# Antibody mutations against a Pacifastin domain-containing protein

A tryptophan, carrying the largest of the amino acid side chains, sits in a loop at this site on a Pacifastin domain-containing protein from Dreissena polymorpha. The binder is an antibody Fv, with each chain numbered sequentially. All structures here are models, and every gain or loss in binding is computed rather than measured.

Target: MLALYLKFVVPDPCAGIGGCLAIWCEGQYTPPGECCPVCPCYYKGSVYKSGDHFMDDCNNCTCGFSGDVACTEKACGGSGR

Starting design: VH: DVQLQESGPSLVKPSQTLSLTCSVTGDSVSSKPWSWIRKFPGNRLEYMGYVNPGGDAYYNPSLKSRISITRDTSKNQYYLDLNSVTTEDTATYYCANDKGEYWGQGTLVTVSA VL: DIVLTQSPATLSVTPGNSVSLSCRASQSVAGFLHWYQQKSHESPRLLIKFASRLESGIPSRFSGSGSGTDFTLSINSVETEDFGMYFCQQTYGMPYTFGGGTKLEIK

In silico complex, binder last:
Amino acid sequence: MLALYLKFVVPDPCAGIGGCLAIWCEGQYTPPGECCPVCPCYYKGSVYKSGDHFMDDCNNCTCGFSGDVACTEKACGGSGR
Amino acid sequence: DVQLQESGPSLVKPSQTLSLTCSVTGDSVSSKPWSWIRKFPGNRLEYMGYVNPGGDAYYNPSLKSRISITRDTSKNQYYLDLNSVTTEDTATYYCANDKGEYWGQGTLVTVSA
Amino acid sequence: DIVLTQSPATLSVTPGNSVSLSCRASQSVAGFLHWYQQKSHESPRLLIKFASRLESGIPSRFSGSGSGTDFTLSINSVETEDFGMYFCQQTYGMPYTFGGGTKLEIK
Repeated sequence: MLALYLKFVVPDPCAGIGGCLAIWCEGQYTPPGECCPVCPCYYKGSVYKSGDHFMDDCNNCTCGFSGDVACTEKACGGSGR
Repeated sequence: DVQLQESGPSLVKPSQTLSLTCSVTGDSVSSKPWSWIRKFPGNRLEYMGYVNPGGDAYYNPSLKSRISITRDTSKNQYYLDLNSVTTEDTATYYCANDKGEYWGQGTLVTVSA
Repeated sequence: DIVLTQSPATLSVTPGNSVSLSCRASQSVAGFLHWYQQKSHESPRLLIKFASRLESGIPSRFSGSGSGTDFTLSINSVETEDFGMYFCQQTYGMPYTFGGGTKLEIK
């Protein structure tokens, strides 16, 4: 009985959640298999998913859950034309 | 210029509800998320939570069901209610926008019998 | 919770000298690390956002560096108005957390 019962129980992605972050942004979405919405990042004409890591020239960037982008601020060489 | 001002009682008895108001001028409570932060004796800061423009709130799990953050768009104010306070809730309470660019001056709330 | 550890707890400096304040995160916060100053009887004041971006109106003697877990706030040629508390804050994950602070005091 217990083993058969467990076979049909699908985990609720919202189980054990104390509430969602109440984010406020354009284009908010809930990632597949997740409970709570996150924000995309709109950065220099591109759209990134929450948690994405990407390069802006020589700088490492990360898309945060609230739609903010954090990048390193190295001086990028290579415009010596 | 954006200005924030906390108001409310400076003394609250244990087991009561601490209720504070933040009055916002120069911006709208509907434009962005607005936060409550407190500083305990000994310089420890705690992020308490925020209310978003839609009226939904986030609460630090350490405060769980004791905390409520709400807003009144017609008065351009937002509020903190902290239930069942103890002497450990004695702190300076600040309102601020979500990005920490604007802060109120802070209000000391002492919880004492 | 993400724990931010600031060191030293107290830093005594003669005006005109340069200092660096450390903030270490218990896990990566990428670049989502911010620095605040709080002088006696004042509200916190945002100095640096996203590790290295100077907030408008903040003197250029302040600068920030780091990514991931190790972050530094630098003050070049400390002025008397700079004495007070300095806090780091992470906004990479909820709940947002602050460091325990570094007290910058005159020597």

Binder residues are marked VH or VL. The site on the target combines loop residues, including Leu21, Ala22, Trp24 and Phe65, with strand residues, including Thr62, Gly64, Asp68 and Ala70. Each variant is made from, and compared with, the best design so far.

## VL p.Phe32Ile

Can isoleucine replace this CDR-L1 phenylalanine?

Result: The mutation is predicted to be very harmful. VL Phe32 lies against target Thr62, Gly64, Asp68 and Ala70, whereas the variant cannot be placed reliably. A flat ring probably covers this strand surface better than a short, branched chain.

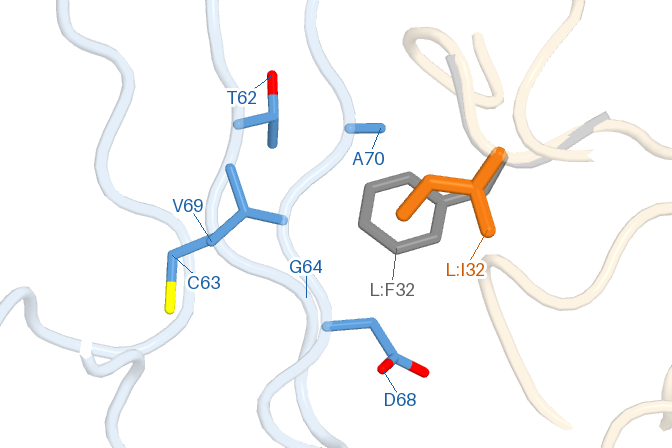
VL p.Phe32Ile overlaid on the earlier pose near target Thr62, Gly64, Asp68 and Ala70, with the old side chain gray, the new one orange and target residues blue. These views use one predicted model apiece and draw its polar contacts as dashes; only those that persist from model to model count as bonds in the text.

## VH p.Asn52Gly/p.Tyr58Phe and VL p.Tyr96Arg

What happens when CDR-H2 and CDR-L3 change together?

Result: There is a large predicted loss. Beforehand, VH Asn52 hydrogen-bonds to the target Ala22 backbone and touches Trp24, VH Tyr58 meets target Leu21, and VL Tyr96 meets target Phe65. No dependable binding arrangement emerges afterwards, and the blame cannot be assigned to any one mutation.

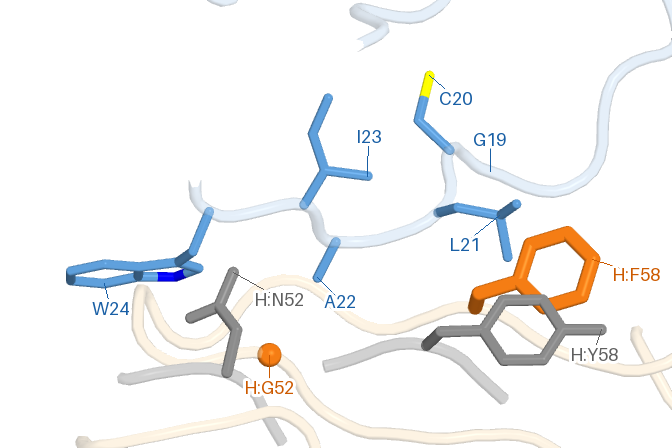
VH p.Asn52Gly/p.Tyr58Phe near target Leu21, Ala22 and Trp24.

## VH p.Pro53Val/p.Ala57Gly and VL p.Tyr92Phe

How do these changes among uncharged residues fare?

Result: The modelled interaction gets weaker. VH Val53 keeps the proline's contact with target Trp24, and VL Phe92 grazes target Thr62 and Phe65 as tyrosine does. VH Gly57 loses alanine's faint touch on target Ala22. VH Tyr50 gains contact with target Leu21, but VH Asn52 loses its hydrogen bond to Ala22. Removing proline and adding glycine may loosen CDR-H2, though neither is tested alone.

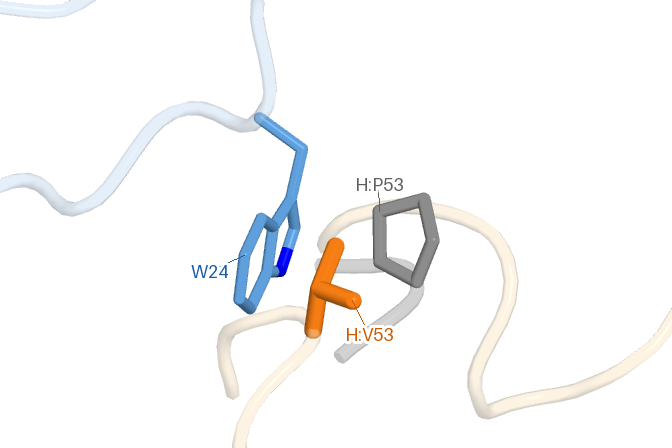
VH p.Pro53Val beside target Trp24.

## VH p.Asn52Gln

Does a longer amide suit this CDR-H2 position?

Result: It is predicted to weaken binding, and the variant's placement is uncertain. Glutamine has the same hydrogen-bonding group as asparagine, but its extra carbon may spoil the fit to the target Ala22 backbone.

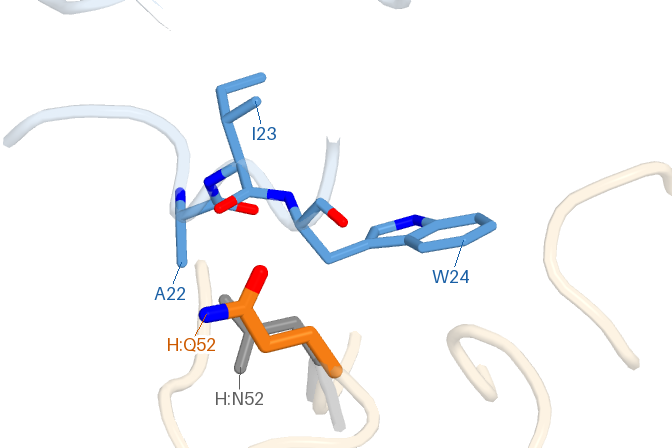
VH p.Asn52Gln near target Ala22, Ile23 and Trp24.

## VH p.Ala57Leu

What does a larger hydrophobic residue do here in CDR-H2?

Result: The mutation is predicted to be harmful. VH Ala57 only brushes target Ala22, and leucine yields no trustworthy model of the complex. So slight a contact does not explain the loss.

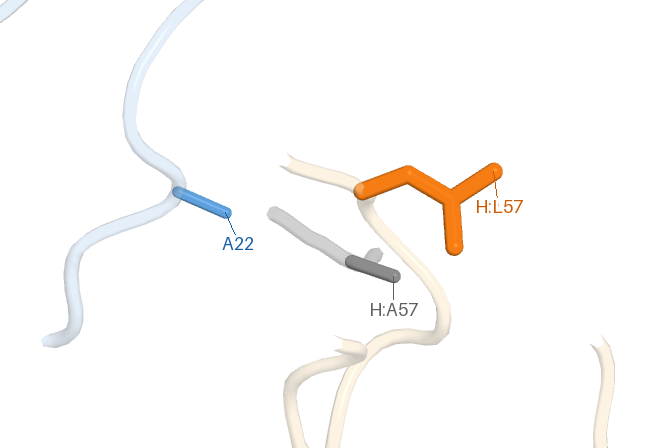
VH p.Ala57Leu near target Ala22.

## VH p.Asn52Met

Can flexible methionine take over from asparagine?

Result: The modelled interaction gets much weaker, with no settled orientation on the target. Methionine's side chain cannot donate a hydrogen bond, so it presumably leaves the target Ala22 backbone without the partner that VH Asn52 supplies.

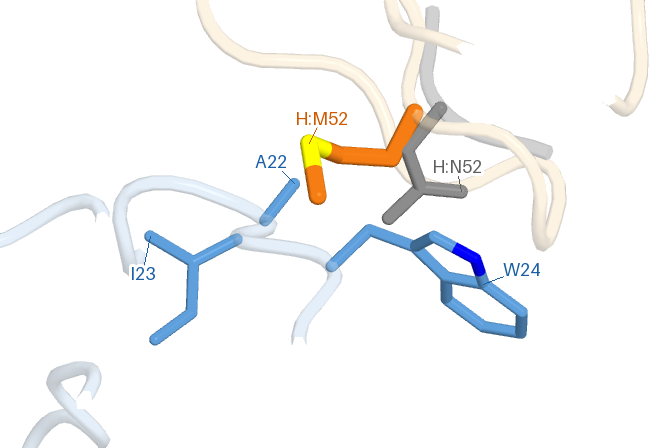
VH p.Asn52Met overlaid on the earlier pose near target Ala22, Ile23 and Trp24.

## VL p.Ser52Arg

How does arginine fare in CDR-L2?

Result: It brings a large predicted loss. VL Ser52 is just within reach of target Glu73, so a positive charge might seem attractive, yet the variant finds no convincing position. Arginine may be too bulky, but the contacts leave the cause open.

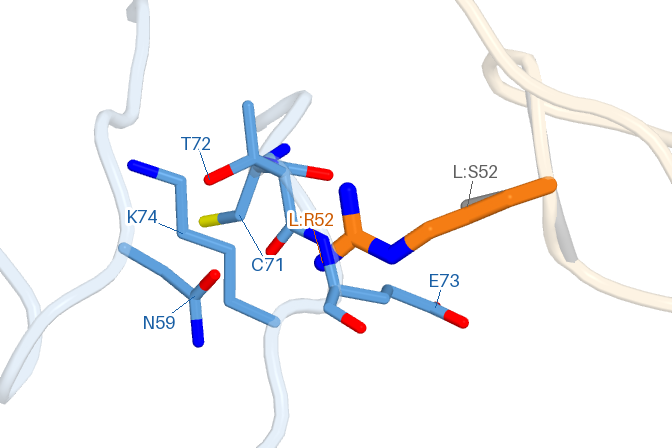
VL p.Ser52Arg overlaid on the earlier pose near target Thr72, Glu73 and Lys74.

## VL p.Phe32Leu

Can leucine stand in for the CDR-L1 ring?

Result: This is predicted to weaken binding greatly. The phenylalanine's spread across target Thr62, Gly64, Asp68 and Ala70 gives way to an unreliable model. Together with the isoleucine variant, this suggests that hydrophobicity alone is not enough.

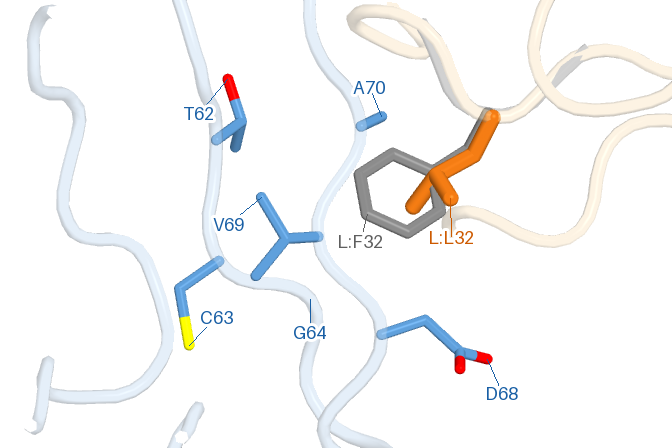
VL p.Phe32Leu overlaid on the earlier pose near target Thr62, Gly64, Asp68 and Ala70.

## VH p.Asn52Phe

What if an aromatic ring replaces the CDR-H2 amide?

Result: The mutation is predicted to be very harmful, leaving the binding geometry in doubt. A ring could in principle stack with target Trp24, but it gives up the hydrogen bond to Ala22. The variants at VH 52 together point to a need for a short, polar side chain.

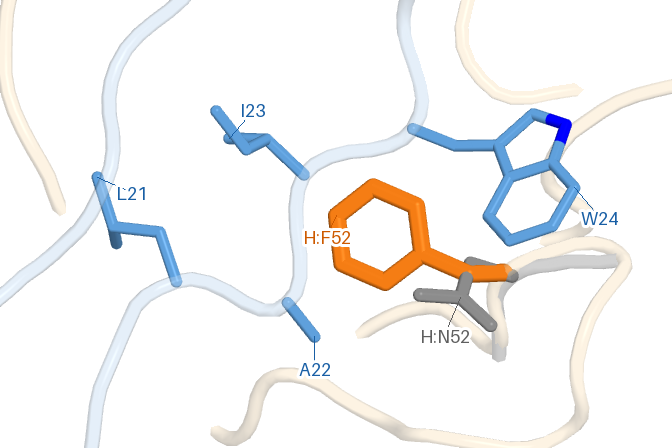
VH p.Asn52Phe overlaid on the earlier pose near target Leu21, Ala22, Ile23 and Trp24.

## VL p.Phe32Lys

Does a positive charge suit this CDR-L1 position?

Result: The predicted loss is large. Lysine might pair with target Asp68, which VL Phe32 touches, but no credible complex results. Like isoleucine and leucine, it lacks the broad, flat face that this patch appears to need.

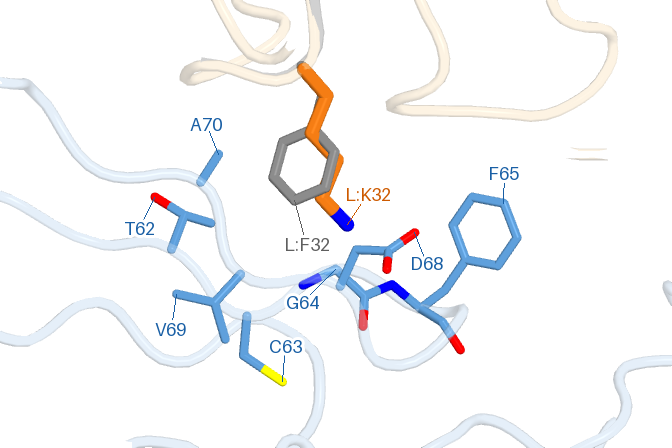
VL p.Phe32Lys overlaid on the earlier pose near target Thr62, Gly64, Asp68 and Ala70.

## VL p.Tyr92Glu

What does an acidic residue do in CDR-L3?

Result: It is predicted to be helpful, and the variant becomes the best design so far. VL Tyr92 skims target Thr62 and Phe65, while glutamate skims only Phe65. The ring appears dispensable, but no new contact accounts for the gain.

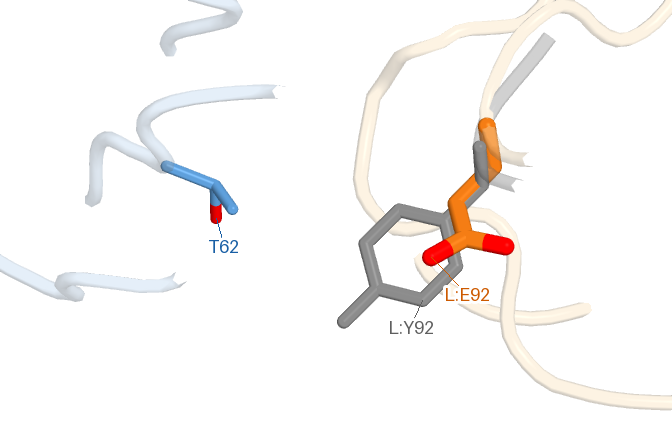
VL p.Tyr92Glu near target Thr62.

## VH p.Tyr58Lys

Can lysine replace this CDR-H2 tyrosine?

Result: The modelled interaction gets far weaker. VH Tyr58 rests against target Leu21, and the lysine variant has no well-defined placement. A slender, charged chain is probably a poor cover for that hydrophobic residue.

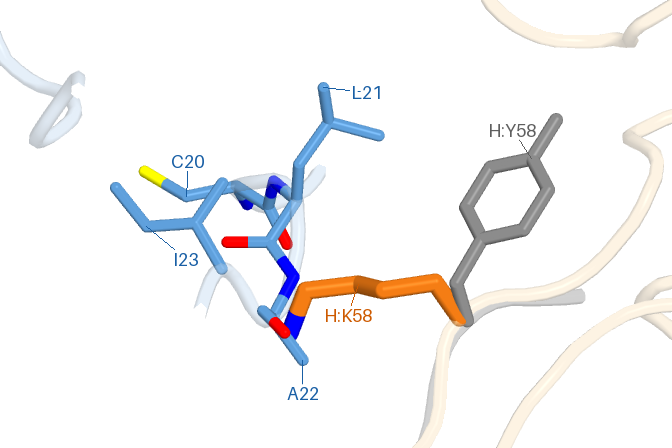
VH p.Tyr58Lys overlaid on the earlier pose near target Cys20, Leu21, Ala22 and Ile23.

## VH p.Asp56Glu

Does lengthening an acidic side chain in CDR-H2 matter?

Result: The mutation is predicted to strengthen binding and is carried forward with VL Glu92. Aspartate and glutamate have the same charge and both make only glancing contact with target Ala22, so the reason is not apparent.

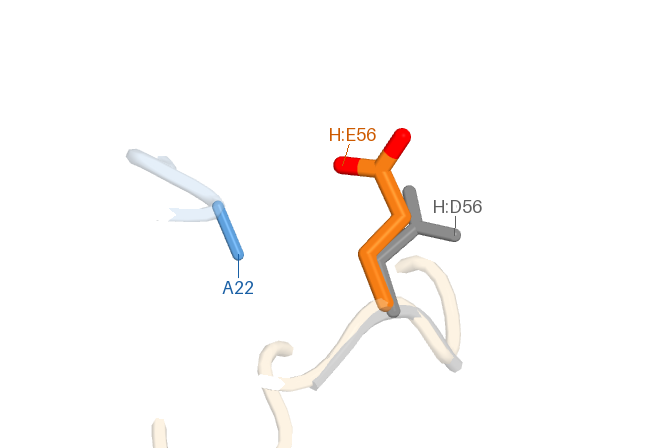
VH p.Asp56Glu near target Ala22.

## VH p.Gly54Lys and VL p.Thr91Val/p.Gly93Gln

What follows from replacing two glycines and a threonine?

Result: There is a predicted gain, and all three mutations are kept. VH Gly54 hardly reaches target Trp24, whereas lysine lies against it. VH Pro33 also gains contact with Trp24, while VH Asn52 loses it. VL positions 91 and 93 stay at the fringe of target Phe65. Lysine's long chain and positive charge can both suit an indole ring, but its contribution is not separated from the others.

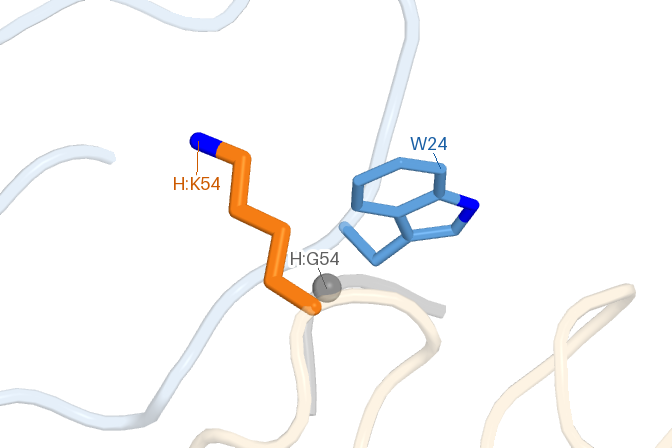
VH p.Gly54Lys beside target Trp24.

## VH p.Tyr50His

How does a smaller, polar ring fare in CDR-H2?

Result: The modelled interaction gets stronger, making this the best design so far. By this stage VH Tyr50 hydrogen-bonds to the backbone of target Leu21 and Ala22 and presses against Ala22. Histidine keeps the bonds but gives up the packing. VH Asn52 now nestles against Ala22 and adds a hydrogen bond to the target Ile23 backbone. The smaller ring may let the target loop settle closer to the asparagine.

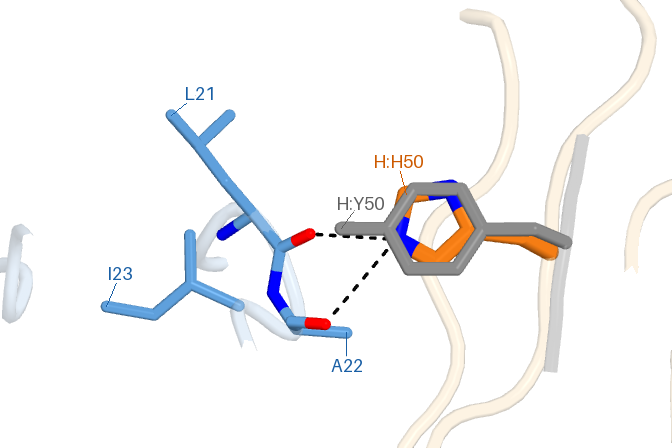
VH p.Tyr50His near target Leu21, Ala22 and Ile23.

## VL p.Glu92Pro

Can proline occupy this CDR-L3 position?

Result: It is predicted to be very harmful. VL Glu92 has only marginal contact with target Phe65, yet the proline variant cannot be positioned with any certainty. Proline restricts the backbone and removes its amide hydrogen, which may distort the loop carrying VL Met94 and Tyr96.

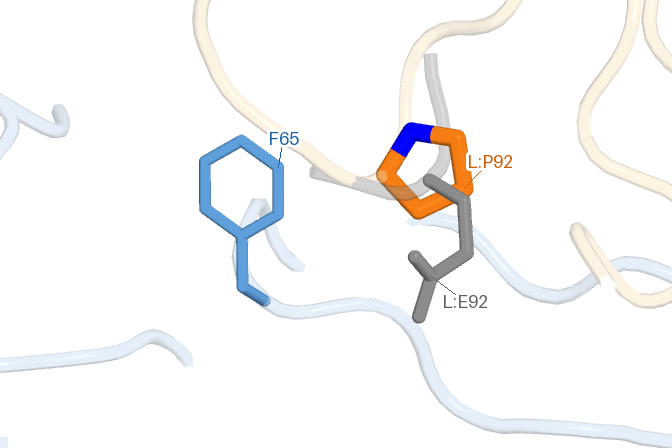
VL p.Glu92Pro overlaid on the earlier pose near target Phe65.

## VL p.Tyr96Asn

What happens when a small amide replaces this CDR-L3 ring?

Result: The mutation is predicted to weaken binding sharply. VL Tyr96 sits against target Phe65, while asparagine merely brushes Leu21, and the binder shifts. VH Pro33 gains contact with target Ala22, and VH His50 touches Leu21 and hydrogen-bonds to the Cys20 backbone. VH Asn52, however, loses its packing on Ala22 and its bonds to Ala22 and Ile23. The aromatic pairing probably helps hold the whole interface in register.

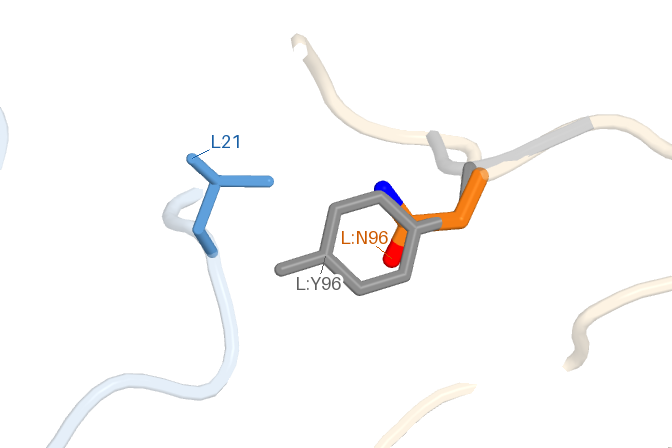
VL p.Tyr96Asn near target Leu21, with the old binder overlaid on the new pose.

## VH p.Tyr58Arg

Can arginine's planar group substitute for the CDR-H2 tyrosine?

Result: There is a large predicted loss. Tyrosine's contact with target Leu21 gives way to a complex that cannot be modelled reliably. As with lysine, a charged chain seems ill suited to this hydrophobic spot.

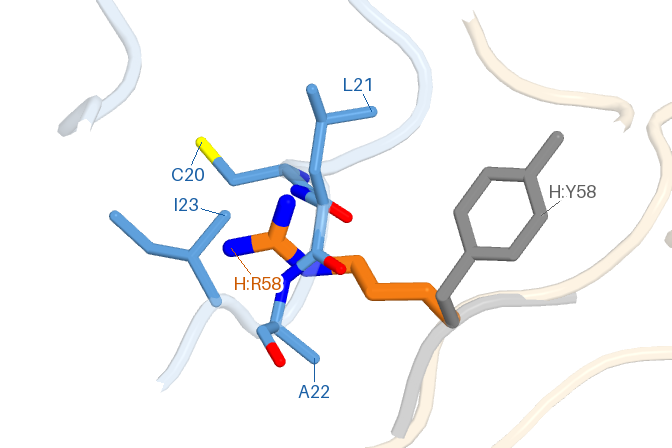
VH p.Tyr58Arg overlaid on the earlier pose near target Cys20, Leu21, Ala22 and Ile23.

## The final design

The best design overall carries VH p.Tyr50His/p.Gly54Lys/p.Asp56Glu and VL p.Thr91Val/p.Tyr92Glu/p.Gly93Gln. It is predicted to bind far better than the starting design, and its interface is modelled with confidence.

Final design: VH: DVQLQESGPSLVKPSQTLSLTCSVTGDSVSSKPWSWIRKFPGNRLEYMGHVNPKGEAYYNPSLKSRISITRDTSKNQYYLDLNSVTTEDTATYYCANDKGEYWGQGTLVTVSA VL: DIVLTQSPATLSVTPGNSVSLSCRASQSVAGFLHWYQQKSHESPRLLIKFASRLESGIPSRFSGSGSGTDFTLSINSVETEDFGMYFCQQVEQMPYTFGGGTKLEIK

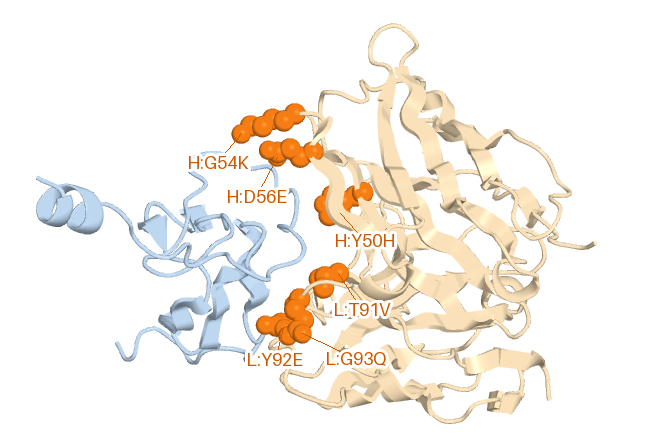
The whole final complex, with the target pale blue, the binder pale orange and side chains that differ from the start shown as orange spheres.

## What this target wants from a binder

Along the backbone of target Leu21, Ala22 and Ile23, the predictions favor compact hydrogen-bonding side chains: histidine at VH 50 and asparagine at VH 52. Target Trp24 is flanked by VH Pro33, Pro53 and Lys54, although their individual contributions are unresolved.

The predictions also favor aromatic rings at VL 32 over the target's strands, at VL 96 against target Phe65, and at VH 58 against target Leu21. VL Met94 bridges Leu21 and Phe65.

In the final model, VL Ala30 meets target Thr62 and VL Phe50 meets target Asp68. VL Ser52 hydrogen-bonds to target Glu73, and VL Arg53 to the target Val69 backbone. The starting salt bridge between VH Lys99 and target Asp68 no longer appears. At the margins, glutamate is favored at VL 92 and VH 56, for reasons the contacts do not reveal.

The predictions argue against trading those aromatic rings for aliphatic, small polar or charged side chains, and against enlarging VH Asn52, VH Ala57 or VL Ser52. They also disfavor proline at VL 92. A nearby acidic target residue is not by itself a reason to add a positive charge.